Client: My target is a DUF2958 domain-containing protein, possibly just one domain of it, and my binder is a nanobody.

Target sequence: MIEIQRERRGYDFVPTEATEWAKLYSTENVKAGEKLLVAHYFIGGMDWYVAEIDVEASLAFGYAMLRQGGDEWGYFSLDELEKIAVHPIAVVERDLYWTPKPAREVLPPEAWDWGE

Starting nanobody: QVQLVESGGGLVQAGDSLTLSCAASGRTSSINGMGWFRQHPGKEREFVASINWLFDYTYYADSVKGRFTISRDDVKNMVYLQMNSLKPEDTAVYYCAAATTLYDLITPEDYDYWGQGTQVTVSS

Folding the sequences together gives this model.
Amino acid sequence: MIEIQRERRGYDFVPTEATEWAKLYSTENVKAGEKLLVAHYFIGGMDWYVAEIDVEASLAFGYAMLRQGGDEWGYFSLDELEKIAVHPIAVVERDLYWTPKPAREVLPPEAWDWGE
Amino acid sequence: QVQLVESGGGLVQAGDSLTLSCAASGRTSSINGMGWFRQHPGKEREFVASINWLFDYTYYADSVKGRFTISRDDVKNMVYLQMNSLKPEDTAVYYCAAATTLYDLITPEDYDYWGQGTQVTVSS
Repeated sequence: MIEIQRERRGYDFVPTEATEWAKLYSTENVKAGEKLLVAHYFIGGMDWYVAEIDVEASLAFGYAMLRQGGDEWGYFSLDELEKIAVHPIAVVERDLYWTPKPAREVLPPEAWDWGE
Repeated sequence: QVQLVESGGGLVQAGDSLTLSCAASGRTSSINGMGWFRQHPGKEREFVASINWLFDYTYYADSVKGRFTISRDDVKNMVYLQMNSLKPEDTAVYYCAAATTLYDLITPEDYDYWGQGTQVTVSS
């Protein structure tokens, strides 16, 4: 991916470890609450949790929690997330201390039974 | 679709104040930010001010900081640019713009919808 906010972050928006994260569609048979969340992105009260990725396409599947509501599982572009900003004070950050964990340990109960 | 209509432009003398208004209509619930740009004759549009509606944050070009204030009335779907201590170099066509994205809001490419513009002329 081409990062336009790289200088403001000082780290890779998509880490090299992402090549080892679950591929898109590979957790279809895993219950939503049991899906492993491998990354967390955030800006000012909004959060994106990654369960699956296509690194070449910069496309993720996971759970989005948005400031205006509409928290849901879905697909989101990491290229688009990288561009989200509030000049000059904020960009979307990758949670650098995130450890992979099941969705039920982080997400609210309404997220655990999605797709059932 | 969002439609934007600017108003409040005109001819004033240096040191005067002027308020520009921008009325938004259509699918305004999709707007996440708005801004003002201006275009001097023969030049590219330049950034003046922006307001991020989601984070309630305003940002200004250095050339207008302390003189101009951007504000909004989300009940009326209006954005304003209060211009104080006007100078001849503020003479331009002023454009209102709206963004459906959450980008920095400091370049024209950050905005999806544009008004027709209103002329502001500041004489000495």

What is the site like?

Consultant: It centres on a target loop running from Ile84 to Ile89, next to helical Lys83. Nearby are the strand residues Ile43 and Met46 and another loop carrying Arg67 and Gln68. Much of this surface is nonpolar, with charged and polar groups around it. All the structures and outcomes here come from computation, with no experimental measurement.

Client: How does the nanobody sit there?

Consultant: Numbering sequentially along each chain, its CDR2 loop contributes Leu54, Phe55, Tyr57 and Tyr59, and CDR3 contributes Leu102, Tyr103, Asp104 and Ile106. Each variant is compared with the parent, the best design so far.

Client: What does L102D+Y103L+D104P do?

Consultant: It is predicted to destabilize the complex. In the parent, Leu102 rests on the target's Ile84, Tyr103 lies against Lys83, and Asp104 forms a salt bridge with Arg8. The variant has no reliable pose. It puts a charge by a greasy residue, removes a ring and stiffens CDR3, and any of these could be responsible.

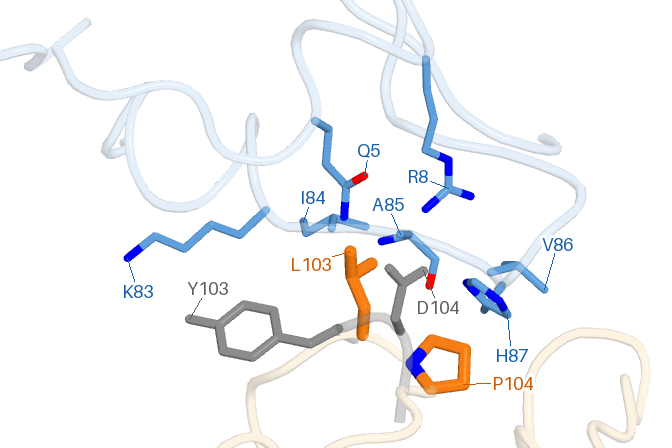
D104P and Y103L laid onto the parent's pose near Arg8, Lys83 and His87, with old side chains gray, new ones orange and target residues blue. These views use one predicted model apiece and draw its polar contacts as dashes; the text follows the consensus of the predictions, so the two can differ.

Client: And Y59R?

Consultant: The modelled interaction gets weaker. The binder's Tyr59 hydrogen-bonds to the target's His87 and lies against both it and Pro88. With arginine, the model cannot place the nanobody with confidence. A flexible, charged chain is probably a poor substitute for a flat ring against histidine and proline.

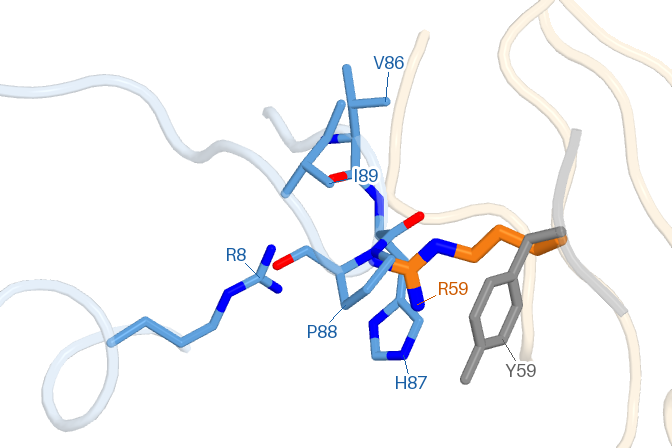
Y59R laid onto the parent's pose beside the target's His87 and Pro88.

Client: What about D104W?

Consultant: That variant is less likely to bind, by the model. Besides pairing with the target's Arg8, Asp104 hydrogen-bonds to Gln5 and to the backbone of His87. Tryptophan cannot reproduce that network and may be too bulky for the space, though no dependable pose emerges to show a clash.

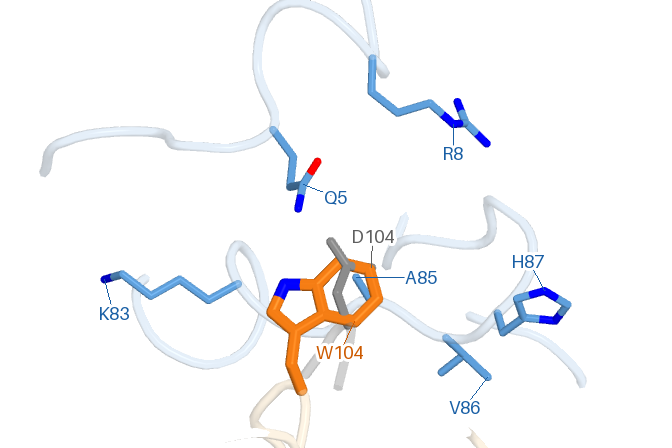
D104W with the target's Gln5, Arg8 and His87.

Client: How does N52T+L54I+I106H fare?

Consultant: It is predicted to destabilize the complex. The parent's Asn52 only grazes the target's Ala85 and Val86, Leu54 nestles against Met46, Arg67 and Gln68, and Ile106 leans on His87. The variant's placement is uncertain. Branching close to the CDR2 backbone or added polarity at 106 might hurt, but the effects cannot be separated.

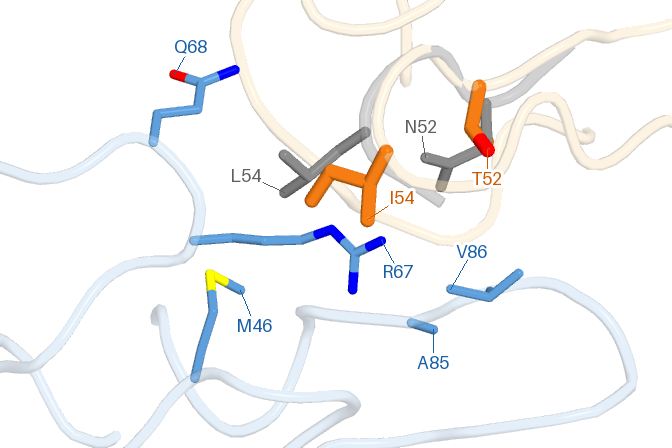
L54I and N52T laid onto the parent's pose near the target's Met46, Arg67, Ala85 and Val86.

Client: What happens with Y103P?

Consultant: The modelled interaction weakens. The ring of the binder's Tyr103 lies along the target's Lys83, whose long hydrocarbon stem and positive tip both suit an aromatic partner. Proline removes that ring and constrains the backbone, and either could explain why no convincing pose remains.

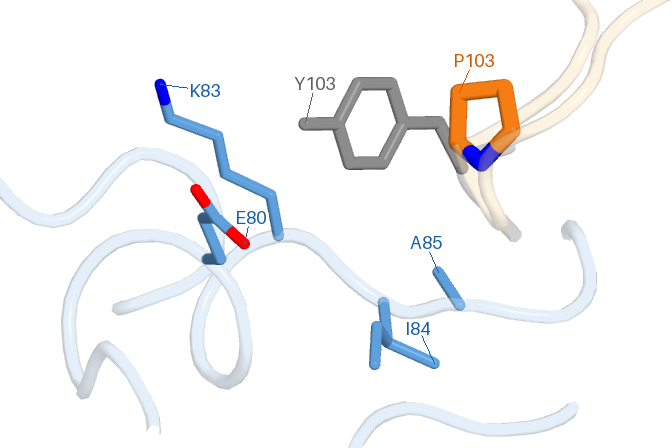
Y103P laid onto the parent's pose beside the target's Glu80 and Lys83.

Client: And Y103S?

Consultant: By the model, this too is less likely to bind. Serine keeps a hydroxyl and leaves the backbone flexible, yet nothing reliable replaces the contact with the target's Lys83. That points to loss of the large ring as the problem shared with proline.

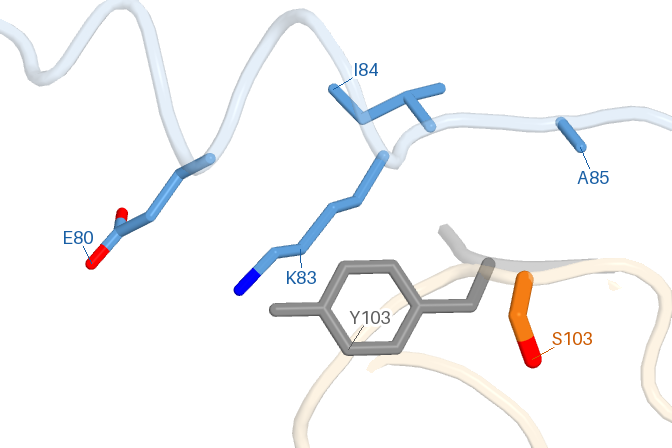
Y103S with the target's Glu80 and Lys83.

Client: What does I106L do?

Consultant: It is predicted to destabilize the complex. The binder's Ile106 sits against the target's His87, while the leucine variant has no trustworthy pose. The two side chains match in size and are similarly greasy, so shape may matter here, although the contacts do not show how.

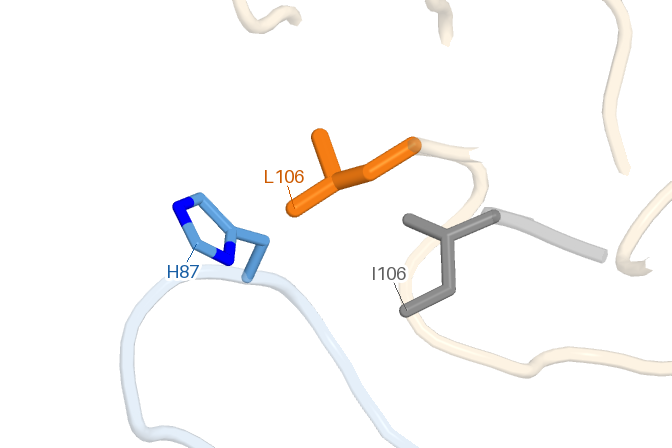
I106L beside the target's His87.

Client: How about L54T+Y57I+D104E?

Consultant: The modelled interaction gets weaker, and the binding geometry becomes unclear. Threonine offers the target's Met46 less nonpolar surface than Leu54 does, and isoleucine lacks the ring that Tyr57 spreads over Val86, Pro88 and Ile89. Glutamate keeps the charge of Asp104 but holds it farther out. No single mutation can be blamed.

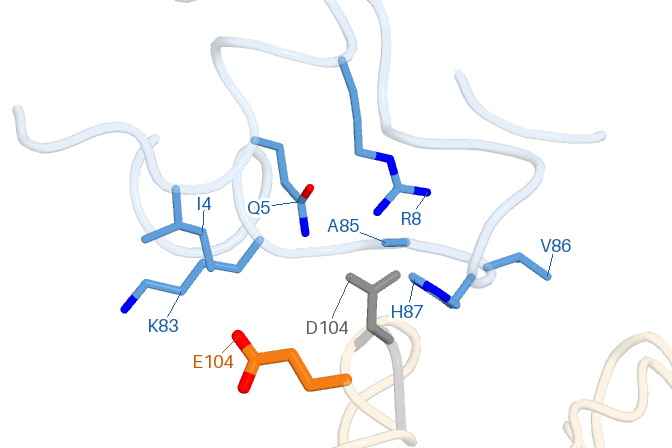
D104E laid onto the parent's pose near the target's Gln5, Arg8 and His87.

Client: And N52Y+Y57R+L102Y?

Consultant: This combination is less likely to bind, by the model. Large rings replace the lightly touching Asn52 and also Leu102, which meets the target's Ile84 and shares a backbone hydrogen bond with Ala85. Arginine brings charge to the nonpolar patch under Tyr57. Crowding and mismatched polarity are both plausible, but there is no firm pose to judge from.

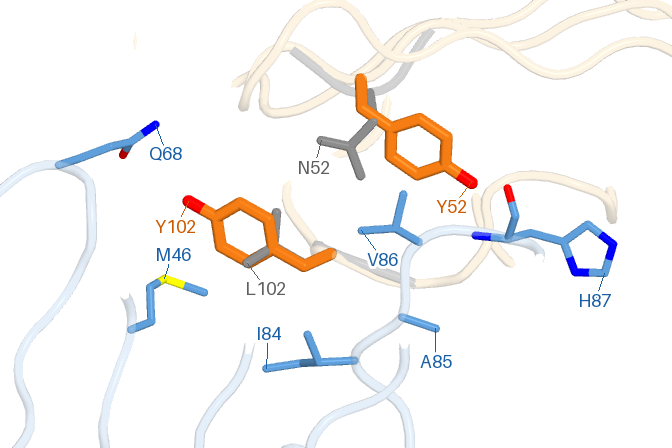
L102Y and N52Y laid onto the parent's pose near the target's Ile84, Ala85 and Val86.

Client: What about Y57D?

Consultant: The mutation is predicted to destabilize the complex. The binder's Tyr57 covers the target's Val86, Pro88 and Ile89, none of which has a side chain able to pair with a charge. Aspartate is short and prefers water, which probably explains why the nanobody no longer settles into a clear position.

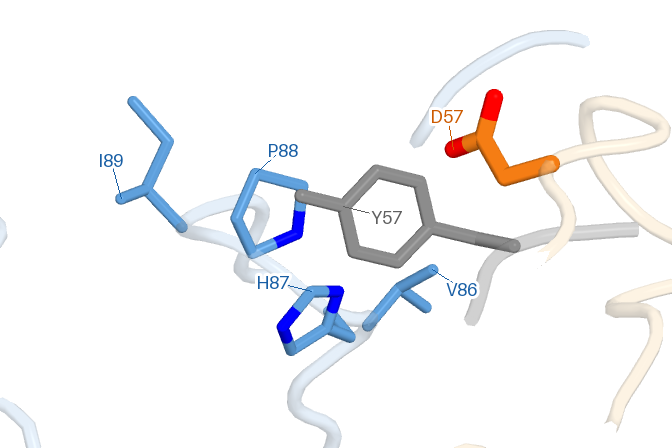
Y57D with the target's Val86, Pro88 and Ile89.

Client: What does L54R do?

Consultant: The modelled interaction gets stronger, and this variant becomes the parent. Leu54 touches the target's Met46, Arg67 and Gln68, with a backbone hydrogen bond to Arg67. Arg54 keeps only the Met46 contact. Its hydrocarbon stem can plausibly lie on methionine while the charged end stays in water, but the contacts do not explain the gain.

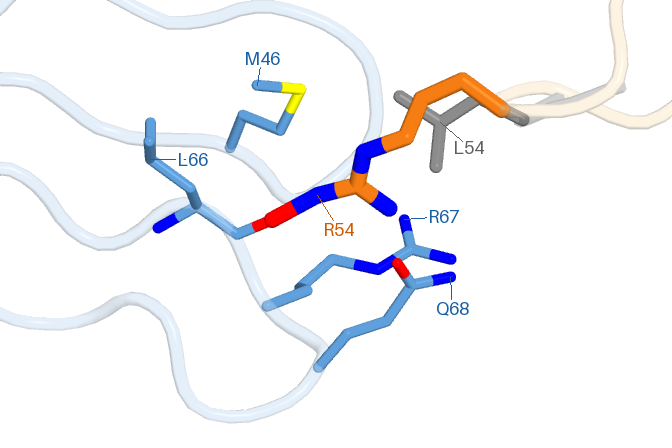
L54R with the target's Met46, Arg67 and Gln68.

Client: From there, how does R54Y+Y59T+Y103W fare?

Consultant: It is far less likely to bind, by the model, and has no credible pose. The mutations disturb Arg54 on the target's Met46, Tyr59 on His87 and Pro88, and Tyr103 on Lys83. Threonine loses ring surface while the other replacements add rigid bulk. Since they come together, this does not show whether tryptophan alone could serve at 103.

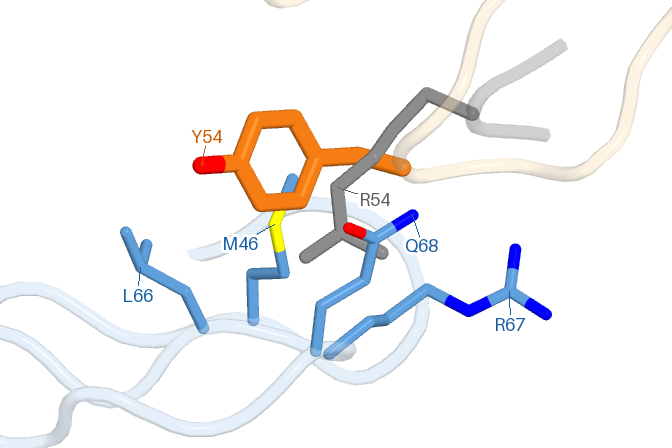
R54Y with the target's Met46, Leu66, Arg67 and Gln68.

Client: And Y103L by itself?

Consultant: The modelled interaction becomes much weaker. The parent's Tyr103 still rests on the target's Lys83, and with leucine the model finds no placement it can trust. Taken with proline and serine, this suggests that neither greasiness nor a hydroxyl can stand in for the aromatic side chain.

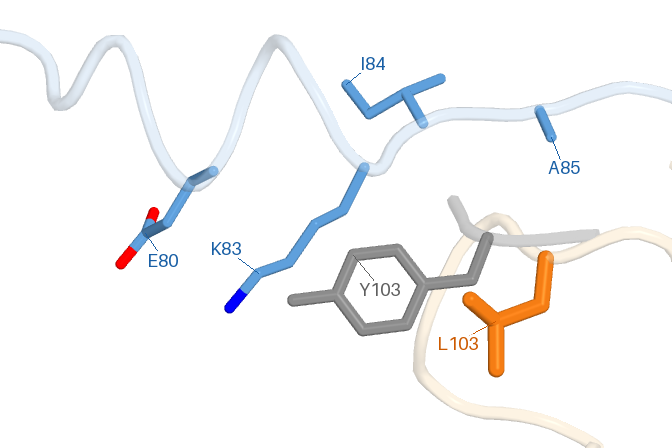
Y103L beside the target's Glu80 and Lys83.

Client: What happens with D104S?

Consultant: It is predicted to stabilize the complex, so Ser104 joins Arg54 in the parent. The salt bridge to the target's Arg8 and the hydrogen bonds to Gln5 and His87 disappear, and serine merely brushes Lys83, Ala85 and His87. Meanwhile the binder's Leu102 gains contact with Met46. A small residue may let CDR3 settle better, whereas bulky tryptophan would not. The polar network appears dispensable.

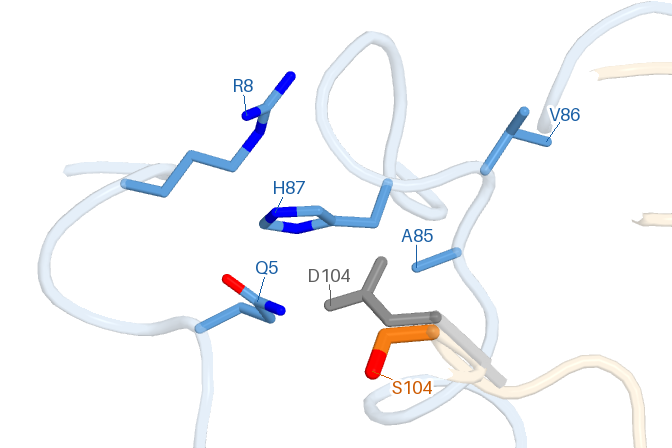
D104S with the target's Gln5, Arg8, Ala85 and His87.

Client: What about F55W+S104D+D110Y?

Consultant: This variant is more likely to bind, by the model, and it becomes the parent. In the preceding design, Phe55 touches the target's Met46 and Val86. Trp55 also reaches Ile43 and Arg67 and hydrogen-bonds to the backbone of Gly44. Aspartate returns at 104 without its old network, touching as lightly as serine. Tyr110 skims the target's Ile4, where Asp110 has no steady contact. The credit cannot be assigned to any one mutation.

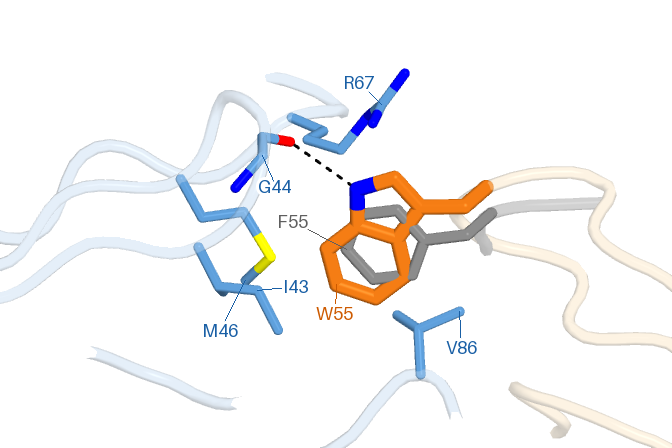
F55W with the target's Ile43, Gly44, Met46, Arg67 and Val86.

Client: What does Y103L do on this parent?

Consultant: It is predicted to destabilize the complex severely. The binder's Tyr103 now lies against the target's Glu80 as well as Lys83, and leucine again leaves the pose unresolved. The changes elsewhere do not seem to relieve the dependence on this ring.

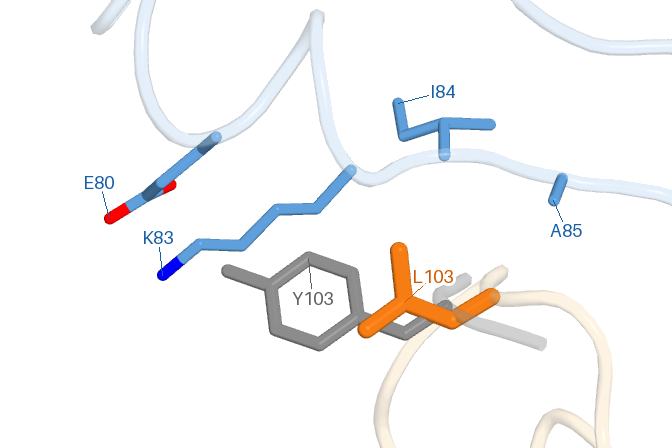
Y103L laid onto the parent's pose near the target's Glu80 and Lys83.

Client: And W55L+Y103G+Y110D?

Consultant: The modelled interaction gets far weaker, with no well-defined complex. Leucine shrinks the side chain covering the target's Ile43, Met46, Arg67 and Val86, glycine strips away the ring on Glu80 and Lys83, and aspartate replaces the tyrosine near Ile4. The other results at 103 make glycine a likely culprit, but the accompanying mutations may contribute.

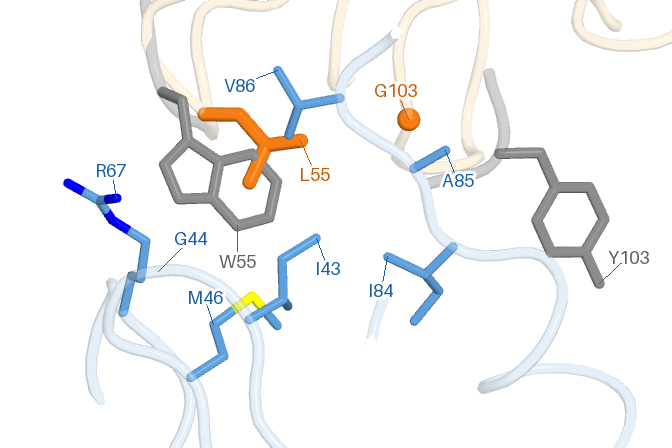
W55L and Y103G laid onto the parent's pose near the target's Ile43, Met46, Arg67 and Ile84.

Client: How does W55F compare?

Consultant: The modelled interaction is essentially unchanged, and the parent keeps Trp55. Phenylalanine covers the same target residues, Ile43, Met46, Arg67 and Val86, although the hydrogen bond to Gly44 goes, as does the contact between the binder's Leu102 and Met46. Neither seems essential here. Tryptophan by itself is therefore unlikely to explain the gain from F55W+S104D+D110Y.

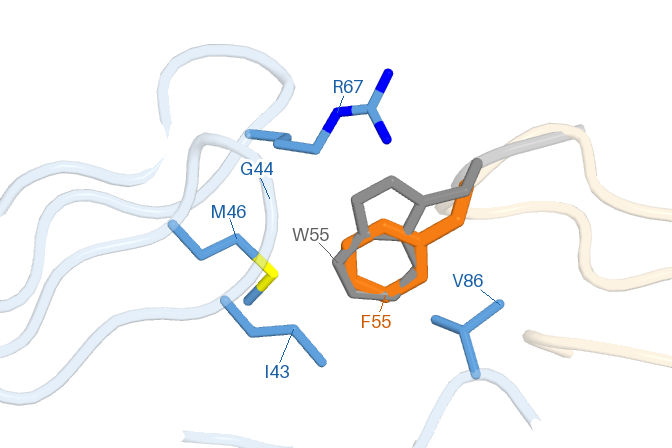
W55F with the target's Ile43, Gly44, Met46, Arg67 and Val86.

Client: Which design comes out best overall?

Consultant: The one carrying L54R+F55W+D110Y, with position 104 back at its original aspartate. By the model, it is far more likely to bind than the starting nanobody, and its interface is predicted with confidence.

Final nanobody: QVQLVESGGGLVQAGDSLTLSCAASGRTSSINGMGWFRQHPGKEREFVASINWRWDYTYYADSVKGRFTISRDDVKNMVYLQMNSLKPEDTAVYYCAAATTLYDLITPEYYDYWGQGTQVTVSS

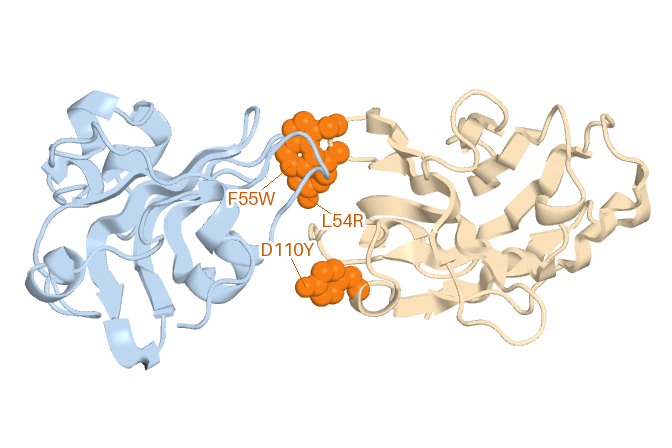
The whole final complex, with the target pale blue, the binder pale orange and side chains that differ from the start as orange spheres.

Client: So what does this target want from a binder?

Consultant: The predictions favor aromatic and nonpolar side chains spread along the target's Lys83 to Ile89 stretch and the neighbouring Met46 patch. The best-supported preference is for the binder's Tyr103 against Glu80 and Lys83. Tyr57 suits Val86, Pro88 and Ile89, while Tyr59 and Ile106 suit His87. Leu102 covers Met46 and Ile84 and pairs its backbone with Ala85, though it is never varied alone.

At binder position 55, tryptophan and phenylalanine serve about equally well. Arginine is favored over leucine at 54. Position 104 accepts a small polar residue, serine or aspartate, and needs no salt bridge. Tyr110 belongs to the best design, but its own contribution is uncertain.

The predictions argue against proline, serine or leucine at 103, aspartate at 57, arginine at 59, tryptophan at 104, and even the modest change from isoleucine to leucine at 106.